# Mutating a minibinder against orotate phosphoribosyltransferase

A tryptophan stands out on one helix of our target, orotate phosphoribosyltransferase from Pyrobaculum calidifontis, ahead of a stretch rich in serines and leucines. A 64-residue minibinder lies against this surface. All structures and binding effects here are computed, not measured.

Target sequence: MKALIDAGVVKFGRFVLSSGIESPFYVDLRRALGHPDLVKWVVSGYLSALSRLKFDVLLGVATGGIPYASILGYLLQKPFGYVRAGAKGYGTMQAVEGADVAGLAAVVVDDVLTTGNSLINAIKAVREAGGEVVGALVFLDREQCGSQNVRRETGVEVFSVYKMRELLETLKPYIGEGHYRAAVEYLAKWSC

Starting binder: MITRKELYDKLREHSGDVPKFIEEFFEEYGIKSLDSPEFDEFFETLVEVMRDFIKNGITYDDYR

This is the structural model for those sequences.
Amino acid sequence: MKALIDAGVVKFGRFVLSSGIESPFYVDLRRALGHPDLVKWVVSGYLSALSRLKFDVLLGVATGGIPYASILGYLLQKPFGYVRAGAKGYGTMQAVEGADVAGLAAVVVDDVLTTGNSLINAIKAVREAGGEVVGALVFLDREQCGSQNVRRETGVEVFSVYKMRELLETLKPYIGEGHYRAAVEYLAKWSC
Amino acid sequence: MITRKELYDKLREHSGDVPKFIEEFFEEYGIKSLDSPEFDEFFETLVEVMRDFIKNGITYDDYR
């Protein structure tokens, strides 16, 4: 899986997250979109995880989830759409775009799970639009309490293709021992 | 050649462990790169299996 590093999807070093916390790694699944063969690998993971769910509609979380929900919806011939980021003080019904979700079983799709706040907000928006959220699906769970937060706040189970620890093991042959150790220590420090 | 039955059986065997399913499938079928014909065949077969699950209203667990 050197391709993830070469494409810049996973980087190691020193990164200041939006939270202000310093992380030894950075993940951006949006960069995979520039590499069609890598997109197929990412999508094969999503497809495999979806084998465990019965659903009517797929909704991507803006912005990183939208491409993958769209690819999955097209490949599976399922209605799809997305949930916009942010609210202007209006109800969340205007936040759901594309497929109508009223009375339907929806899977909410995102690329990377961190704190879970984006998923929580998207799940609430889908519910306010009349959808039943049967699961949330992410490619990567960074193991920073996000799945626990989503379950606690919404009752929705999060399915992940990779947990960050599993991804690190796959990448271990292509990164230095120092980067690997720093990442493992970071995960242990910020885990639940 | 990767068959639907082989892929279905392997997917079932690894129930819920997607990274392990993909890794072991790649090793068994000699998939060495993401731009290989073998990977393309794996991906096309996976899409077909998933479309069957959806058409029949079933999940992997139900298909057993």

Each round mutates the template, meaning the best binder so far.

## Round 1: Leu34 to Ser

Think of Leu34 to Ser as a predicted downgrade to binding. This loop leucine rests against target Asp37, Leu38 and Trp41. Serine hydrogen-bonds to Asp37 and Lys40 but gives up both hydrophobic partners, apparently a poor trade. The starting design remains the template.

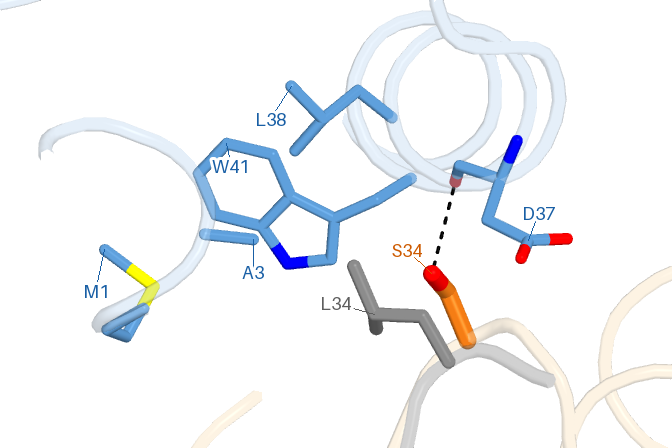
Leu34 to Ser, with the old side chain gray, the new one orange, and target residues including Asp37, Leu38 and Trp41 blue. In every panel, a dashed line is a polar contact in that particular model; some don't hold up in repeat predictions, and the text doesn't count them.

## Round 2: Phe43 to Thr, Ile58 to Glu

Carrying Phe43 to Thr and Ile58 to Glu, the modelled complex appears less stable than the template. Phe43, on binder helix 3, spans target Lys40, Val43, Ser44, Leu47 and Leu75, whereas threonine only grazes Lys40 and Ser44. That probably matters more than position 58 losing its faint touch on target Lys54, though neither mutation is isolated.

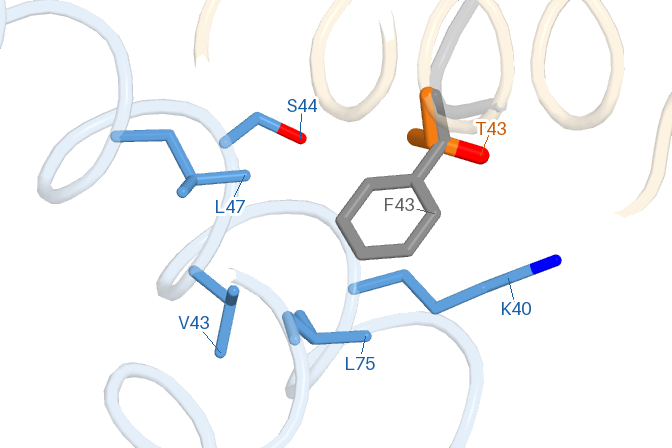
Phe43 to Thr beside target Lys40, Val43, Ser44, Leu47 and Leu75.

## Round 3: Ile58 to Arg

Modelling Ile58 to Arg suggests unchanged binding. The loop isoleucine only brushes target Lys54, and arginine finds no lasting partner. Nearby contacts shift, and binder Asp62 loses its salt bridge to that lysine, without evident net cost. The template keeps isoleucine.

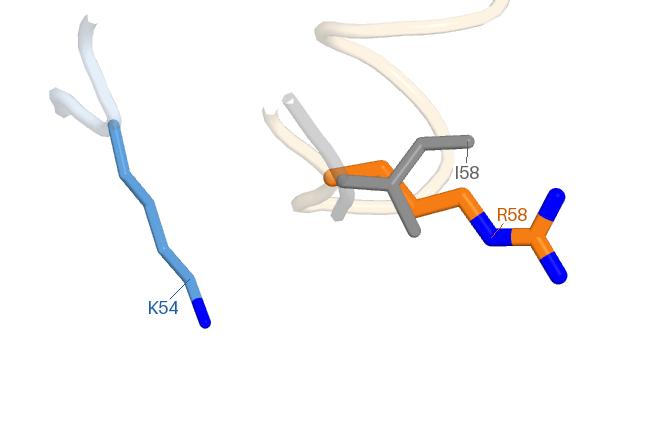
Ile58 to Arg beside target Lys54.

## Round 4: Gly16 to Trp, Pro19 to Val

Gly16 to Trp with Pro19 to Val is predicted to weaken binding. Glycine skims target Arg52, while the bulky tryptophan settles on nothing. On helix 2, valine keeps proline's contact with target Tyr162 but loses Val161. Either mutation could be responsible.

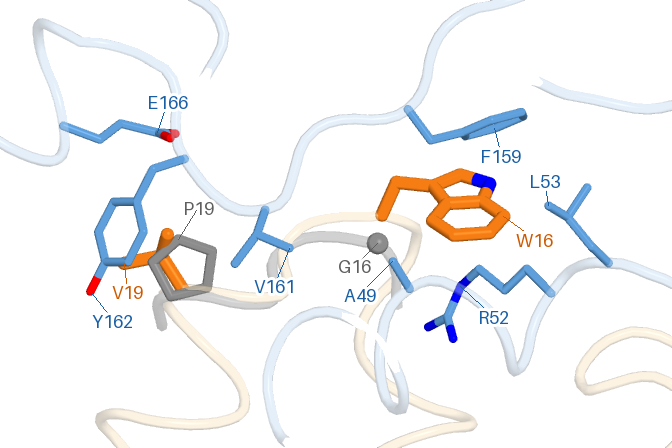
Gly16 to Trp and Pro19 to Val near target Arg52, Val161 and Tyr162.

## Round 5: Phe39 to Met, Met50 to Asp

Think of Phe39 to Met with Met50 to Asp as a large downgrade in predicted binding. In the template, Phe39 lies against target Lys40 and Trp41, and Met50 against Leu47, Leu50 and Ser51. The variant cannot be placed reliably, so its contacts are unknown, but burying a carboxylate among leucines is a plausible problem.

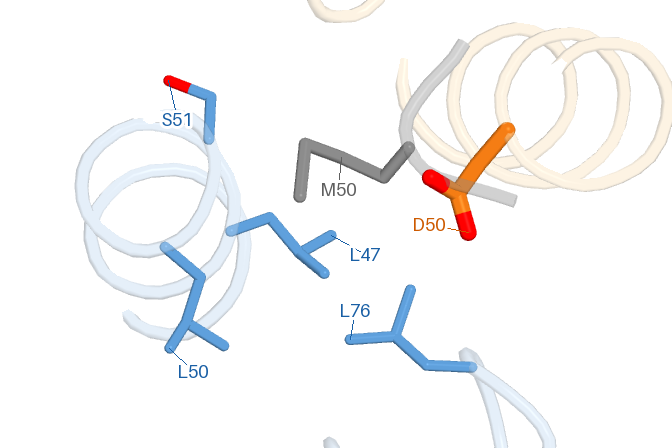
Met50 to Asp, overlaid on the template's pose, with target Leu47, Leu50, Ser51 and Leu76.

## Round 6: Leu46 to Gly

With Leu46 to Gly, the computed complex appears far less stable. Leucine covers target Ser44 and Leu47, and glycine holds neither. Contacts gained elsewhere do not compensate. Glycine probably both leaves a cavity and loosens helix 3.

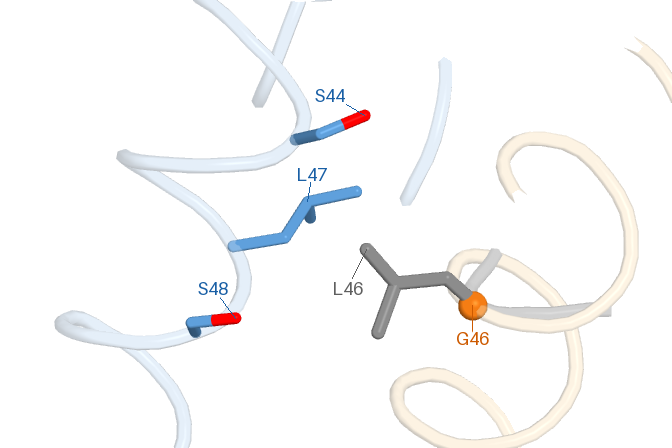
Leu46 to Gly facing target Ser44, Leu47 and Ser48.

## Round 7: Val18 to Ala, Ile54 to Ala

Modelling Val18 to Ala with Ile54 to Ala suggests better binding. Val18 touches target Gly45, Ser48, Ala49 and Val161, of which alanine keeps only Gly45. Ala54 gives up target Leu76 but stays against Lys78, adding a hydrogen bond from its own backbone.

Binder Ile22 and Val47 now reach target Ser44 and Leu75, respectively, so the smaller side chains may let the helices reseat. The credit belongs to the pair, and both enter the template.

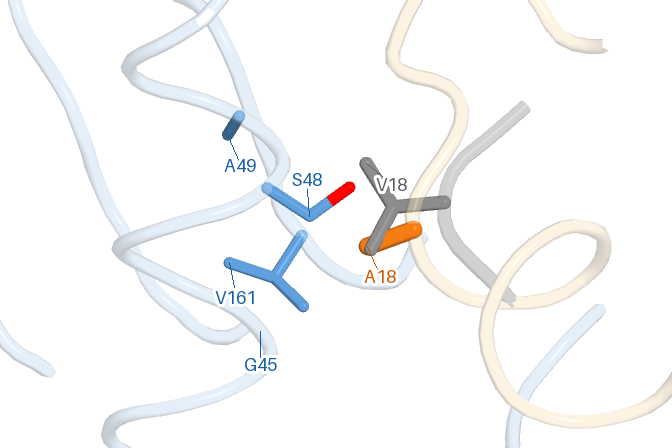
Val18 to Ala among target Gly45, Ser48, Ala49 and Val161.

## Round 8: Glu23 to His, Met50 to His

Glu23 to His with Met50 to His is expected to make binding much worse. Position 23 loses a marginal contact with target Thr170. His50 stays against target Leu47 and Ser51 and hydrogen-bonds to the Leu47 backbone, but loses target Leu50. As in round 5, I suspect this patch prefers a flexible, nonpolar side chain.

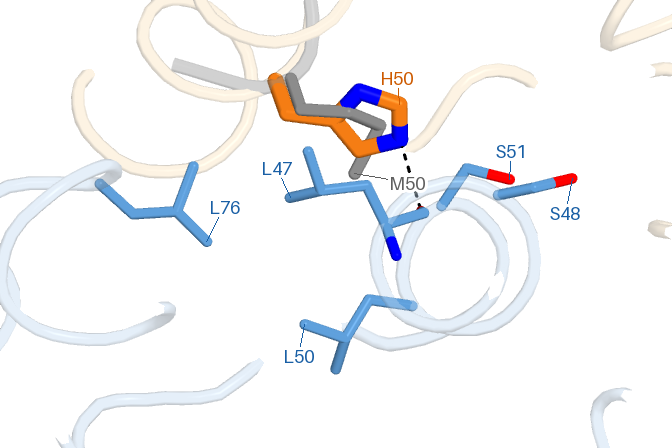
Met50 to His beside target Leu47, Leu50 and Ser51.

## Round 9: Ala18 to Phe, Phe26 to Met

Think of Ala18 to Phe with Phe26 to Met as neutral for predicted binding. The new ring reaches beyond target Gly45 to Trp41, Ser44, Ser48, Val161 and Tyr162. Meanwhile position 26 loses its light touch on Trp41, and binder Ile22 leaves Ser44. Gains and losses may cancel, and the template stands.

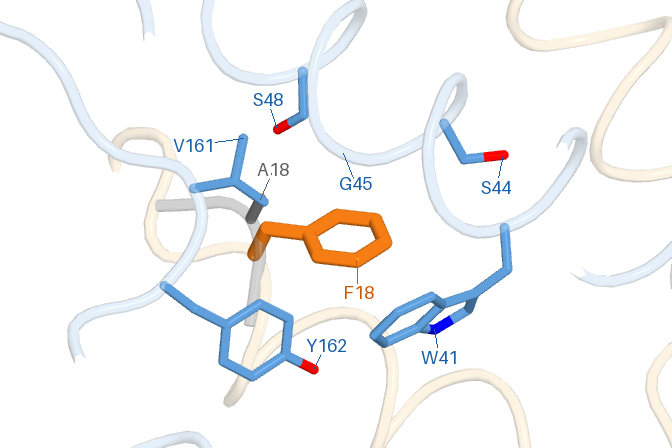
Ala18 to Phe among target Trp41, Ser44, Gly45, Ser48, Val161 and Tyr162.

## Round 10: Pro19 to Ser

Carrying Pro19 to Ser, the modelled complex appears more stable than the template. Serine keeps target Tyr162, releases Val161 and hydrogen-bonds to Glu166, which proline has no donor to do. Binder Ala18 also shifts from target Gly45 onto Ser48, Ala49 and Val161. Both the bond and the repacking plausibly help, and Ser19 is carried forward.

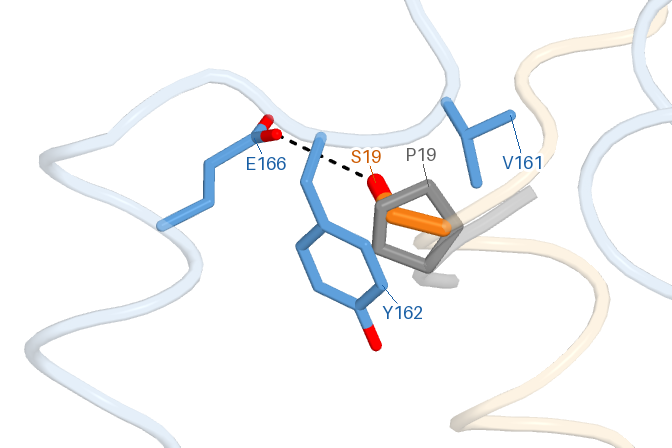
Pro19 to Ser beside target Val161, Tyr162 and Glu166.

## Round 11: Phe53 to Met

Modelling Phe53 to Met suggests poorer binding. Both side chains lie against target Ser51, so the local contact explains little. The cost may be indirect, since binder Ser19 loses its bond to target Glu166 and binder Ala54 its packing against Lys78.

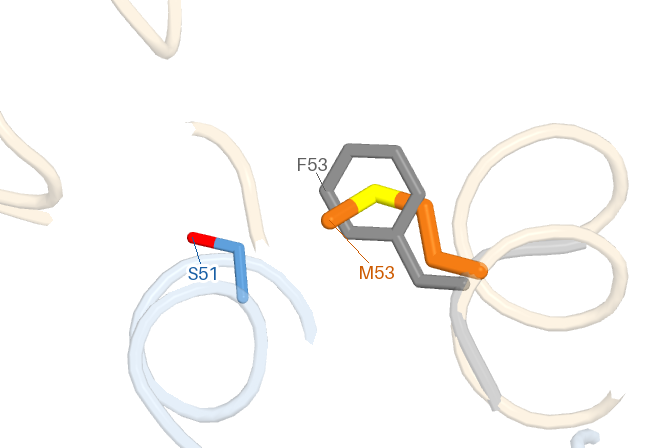
Phe53 to Met beside target Ser51.

## Round 12: His14 to Asn, Ser15 to Asn

His14 to Asn with Ser15 to Asn is predicted to leave binding about the same. Position 14, on helix 1, has no stable target contact either way, and position 15 still just grazes target Arg52. Neither mutation is kept.

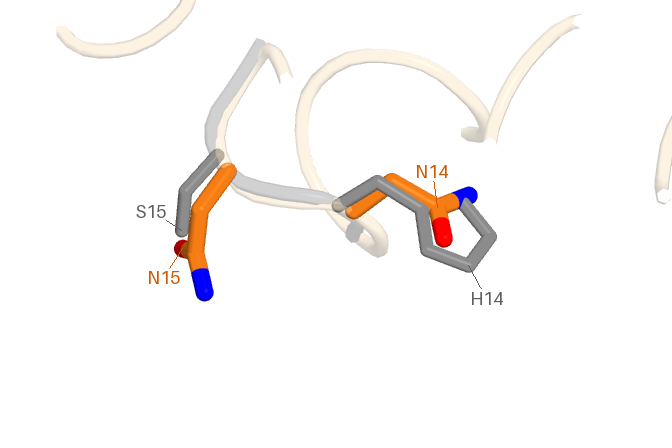
His14 to Asn and Ser15 to Asn, with no target residue close enough to draw.

## Round 13: Phe21 to Gln

Think of Phe21 to Gln as a severe downgrade to predicted binding. The helix 2 ring sits against target Ser48, which glutamine hardly reaches. That is a large penalty for a small contact change, so the ring may also brace the binder's own core.

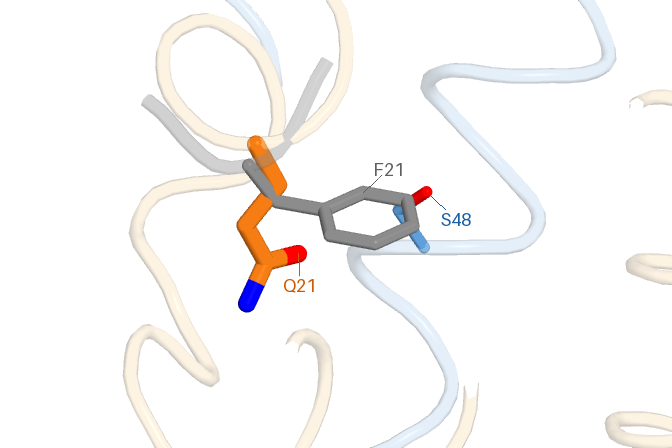
Phe21 to Gln facing target Ser48.

## Round 14: Ser15 to Asn, Ile58 to Leu

With Ser15 to Asn and Ile58 to Leu, the computed complex appears about as stable as the template, which stays. Both loop positions remain peripheral, with 15 skimming target Arg52 and 58 skimming Leu53 and Lys54.

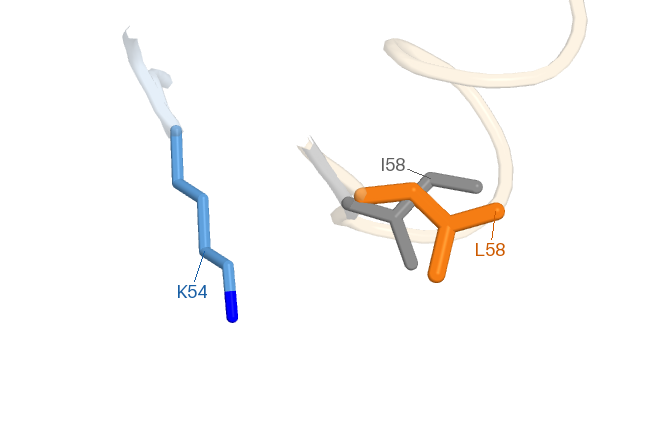
Ile58 to Leu beside target Lys54.

## Round 15: Ser15 to Asn, Lys20 to Ala

Modelling Ser15 to Asn with Lys20 to Ala suggests weaker binding. Position 15 still brushes target Arg52, and neither residue at 20 holds the target, so contacts do not explain this. Because Asn15 appears in two neutral pairs, suspicion falls on losing the lysine.

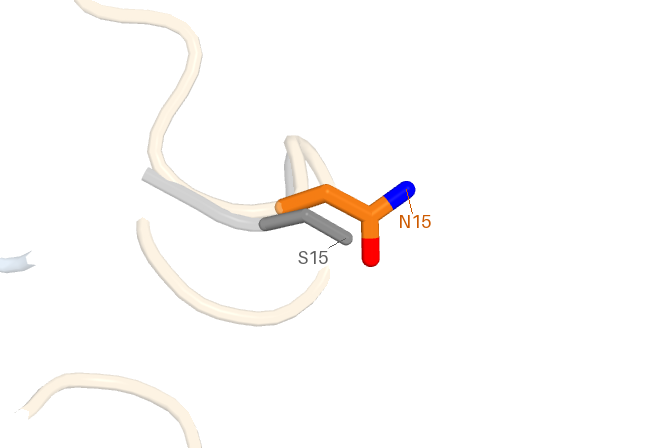
Ser15 to Asn, with no target residue near enough to show.

## Round 16: Ala18 to Ser, Ser19 to Gly

Ala18 to Ser with Ser19 to Gly is predicted to weaken binding greatly. Ser18 hydrogen-bonds to the backbone of target Gly45 but loses alanine's packing against Val161. Gly19 makes backbone hydrogen bonds to target Val161 and Tyr162 while dropping Glu166. The new bonds may not repay that loss, a partly buried hydroxyl and a more flexible helix.

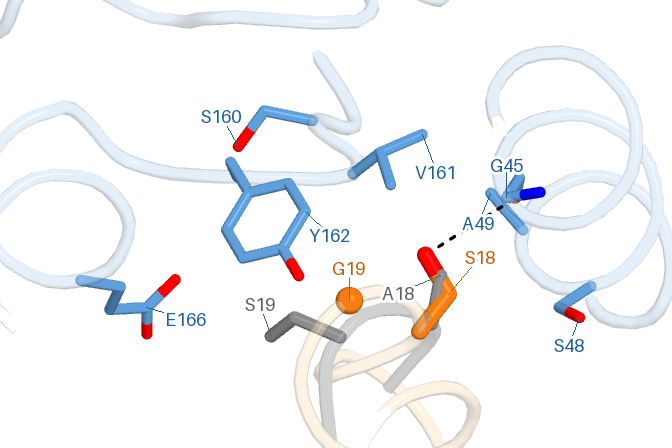
Ala18 to Ser and Ser19 to Gly near target Gly45, Val161, Tyr162 and Glu166.

## Round 17: Gly16 to Val, Leu34 to Ser

Think of Gly16 to Val with Leu34 to Ser as a large predicted downgrade. Valine presses on target Arg52, which glycine only skims, while Ser34 again abandons target Leu38 and Trp41. The drop exceeds that in round 1, hinting that the loop prefers glycine at 16, although the template also differs.

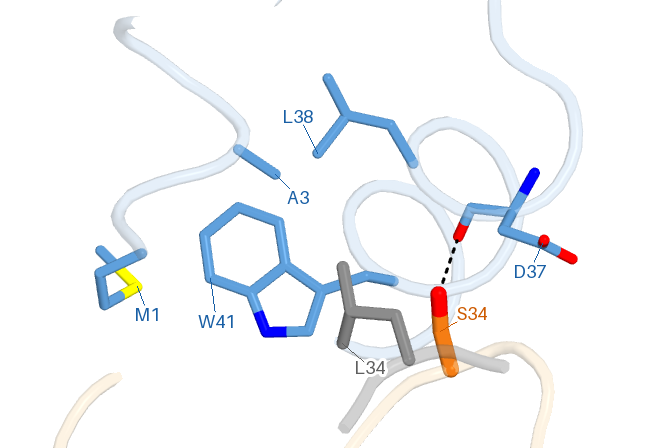
Leu34 to Ser beside target Asp37, Leu38 and Trp41.

## What the target wants

The best design comes from round 10 and carries Val18 to Ala, Pro19 to Ser and Ile54 to Ala. It is predicted to bind far better than the start, with a confidently modelled interface.

Final binder: MITRKELYDKLREHSGDASKFIEEFFEEYGIKSLDSPEFDEFFETLVEVMRDFAKNGITYDDYR

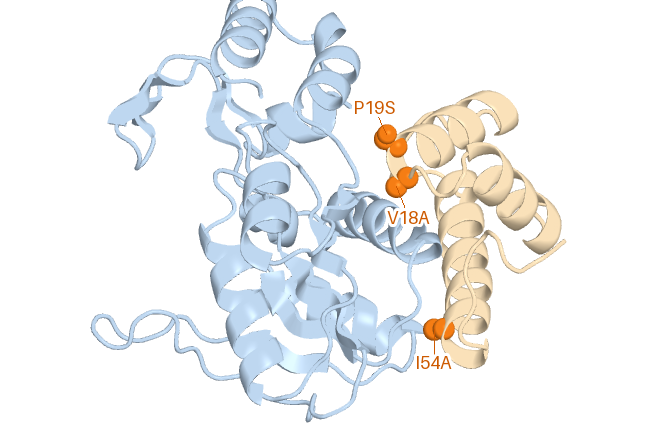
The final complex, with the target pale blue, the binder pale orange and the side chains that differ from the start as orange spheres.

The predictions favor a substantial hydrophobic face along the target helix. Binder Leu34 and Phe39 cover the area around target Trp41, binder Phe43, Leu46 and Met50 follow the helix toward target Ser51, and binder Phe21 and Phe53 lay rings against target Ser48 and Ser51. Binder Asp40 and Asp62 add salt bridges to target Lys40 and Lys54, though neither aspartate is tested directly.

Around that face, the predictions favor alanines at binder positions 18 and 54 together, and a small hydrogen-bond donor at 19 facing target Glu166. Positions 14, 15 and 58 look tolerant, while Gly16 and Lys20 are safer left alone. Above all, they argue against shrinking the central hydrophobic side chains or making them polar, even when the replacement gains a hydrogen bond.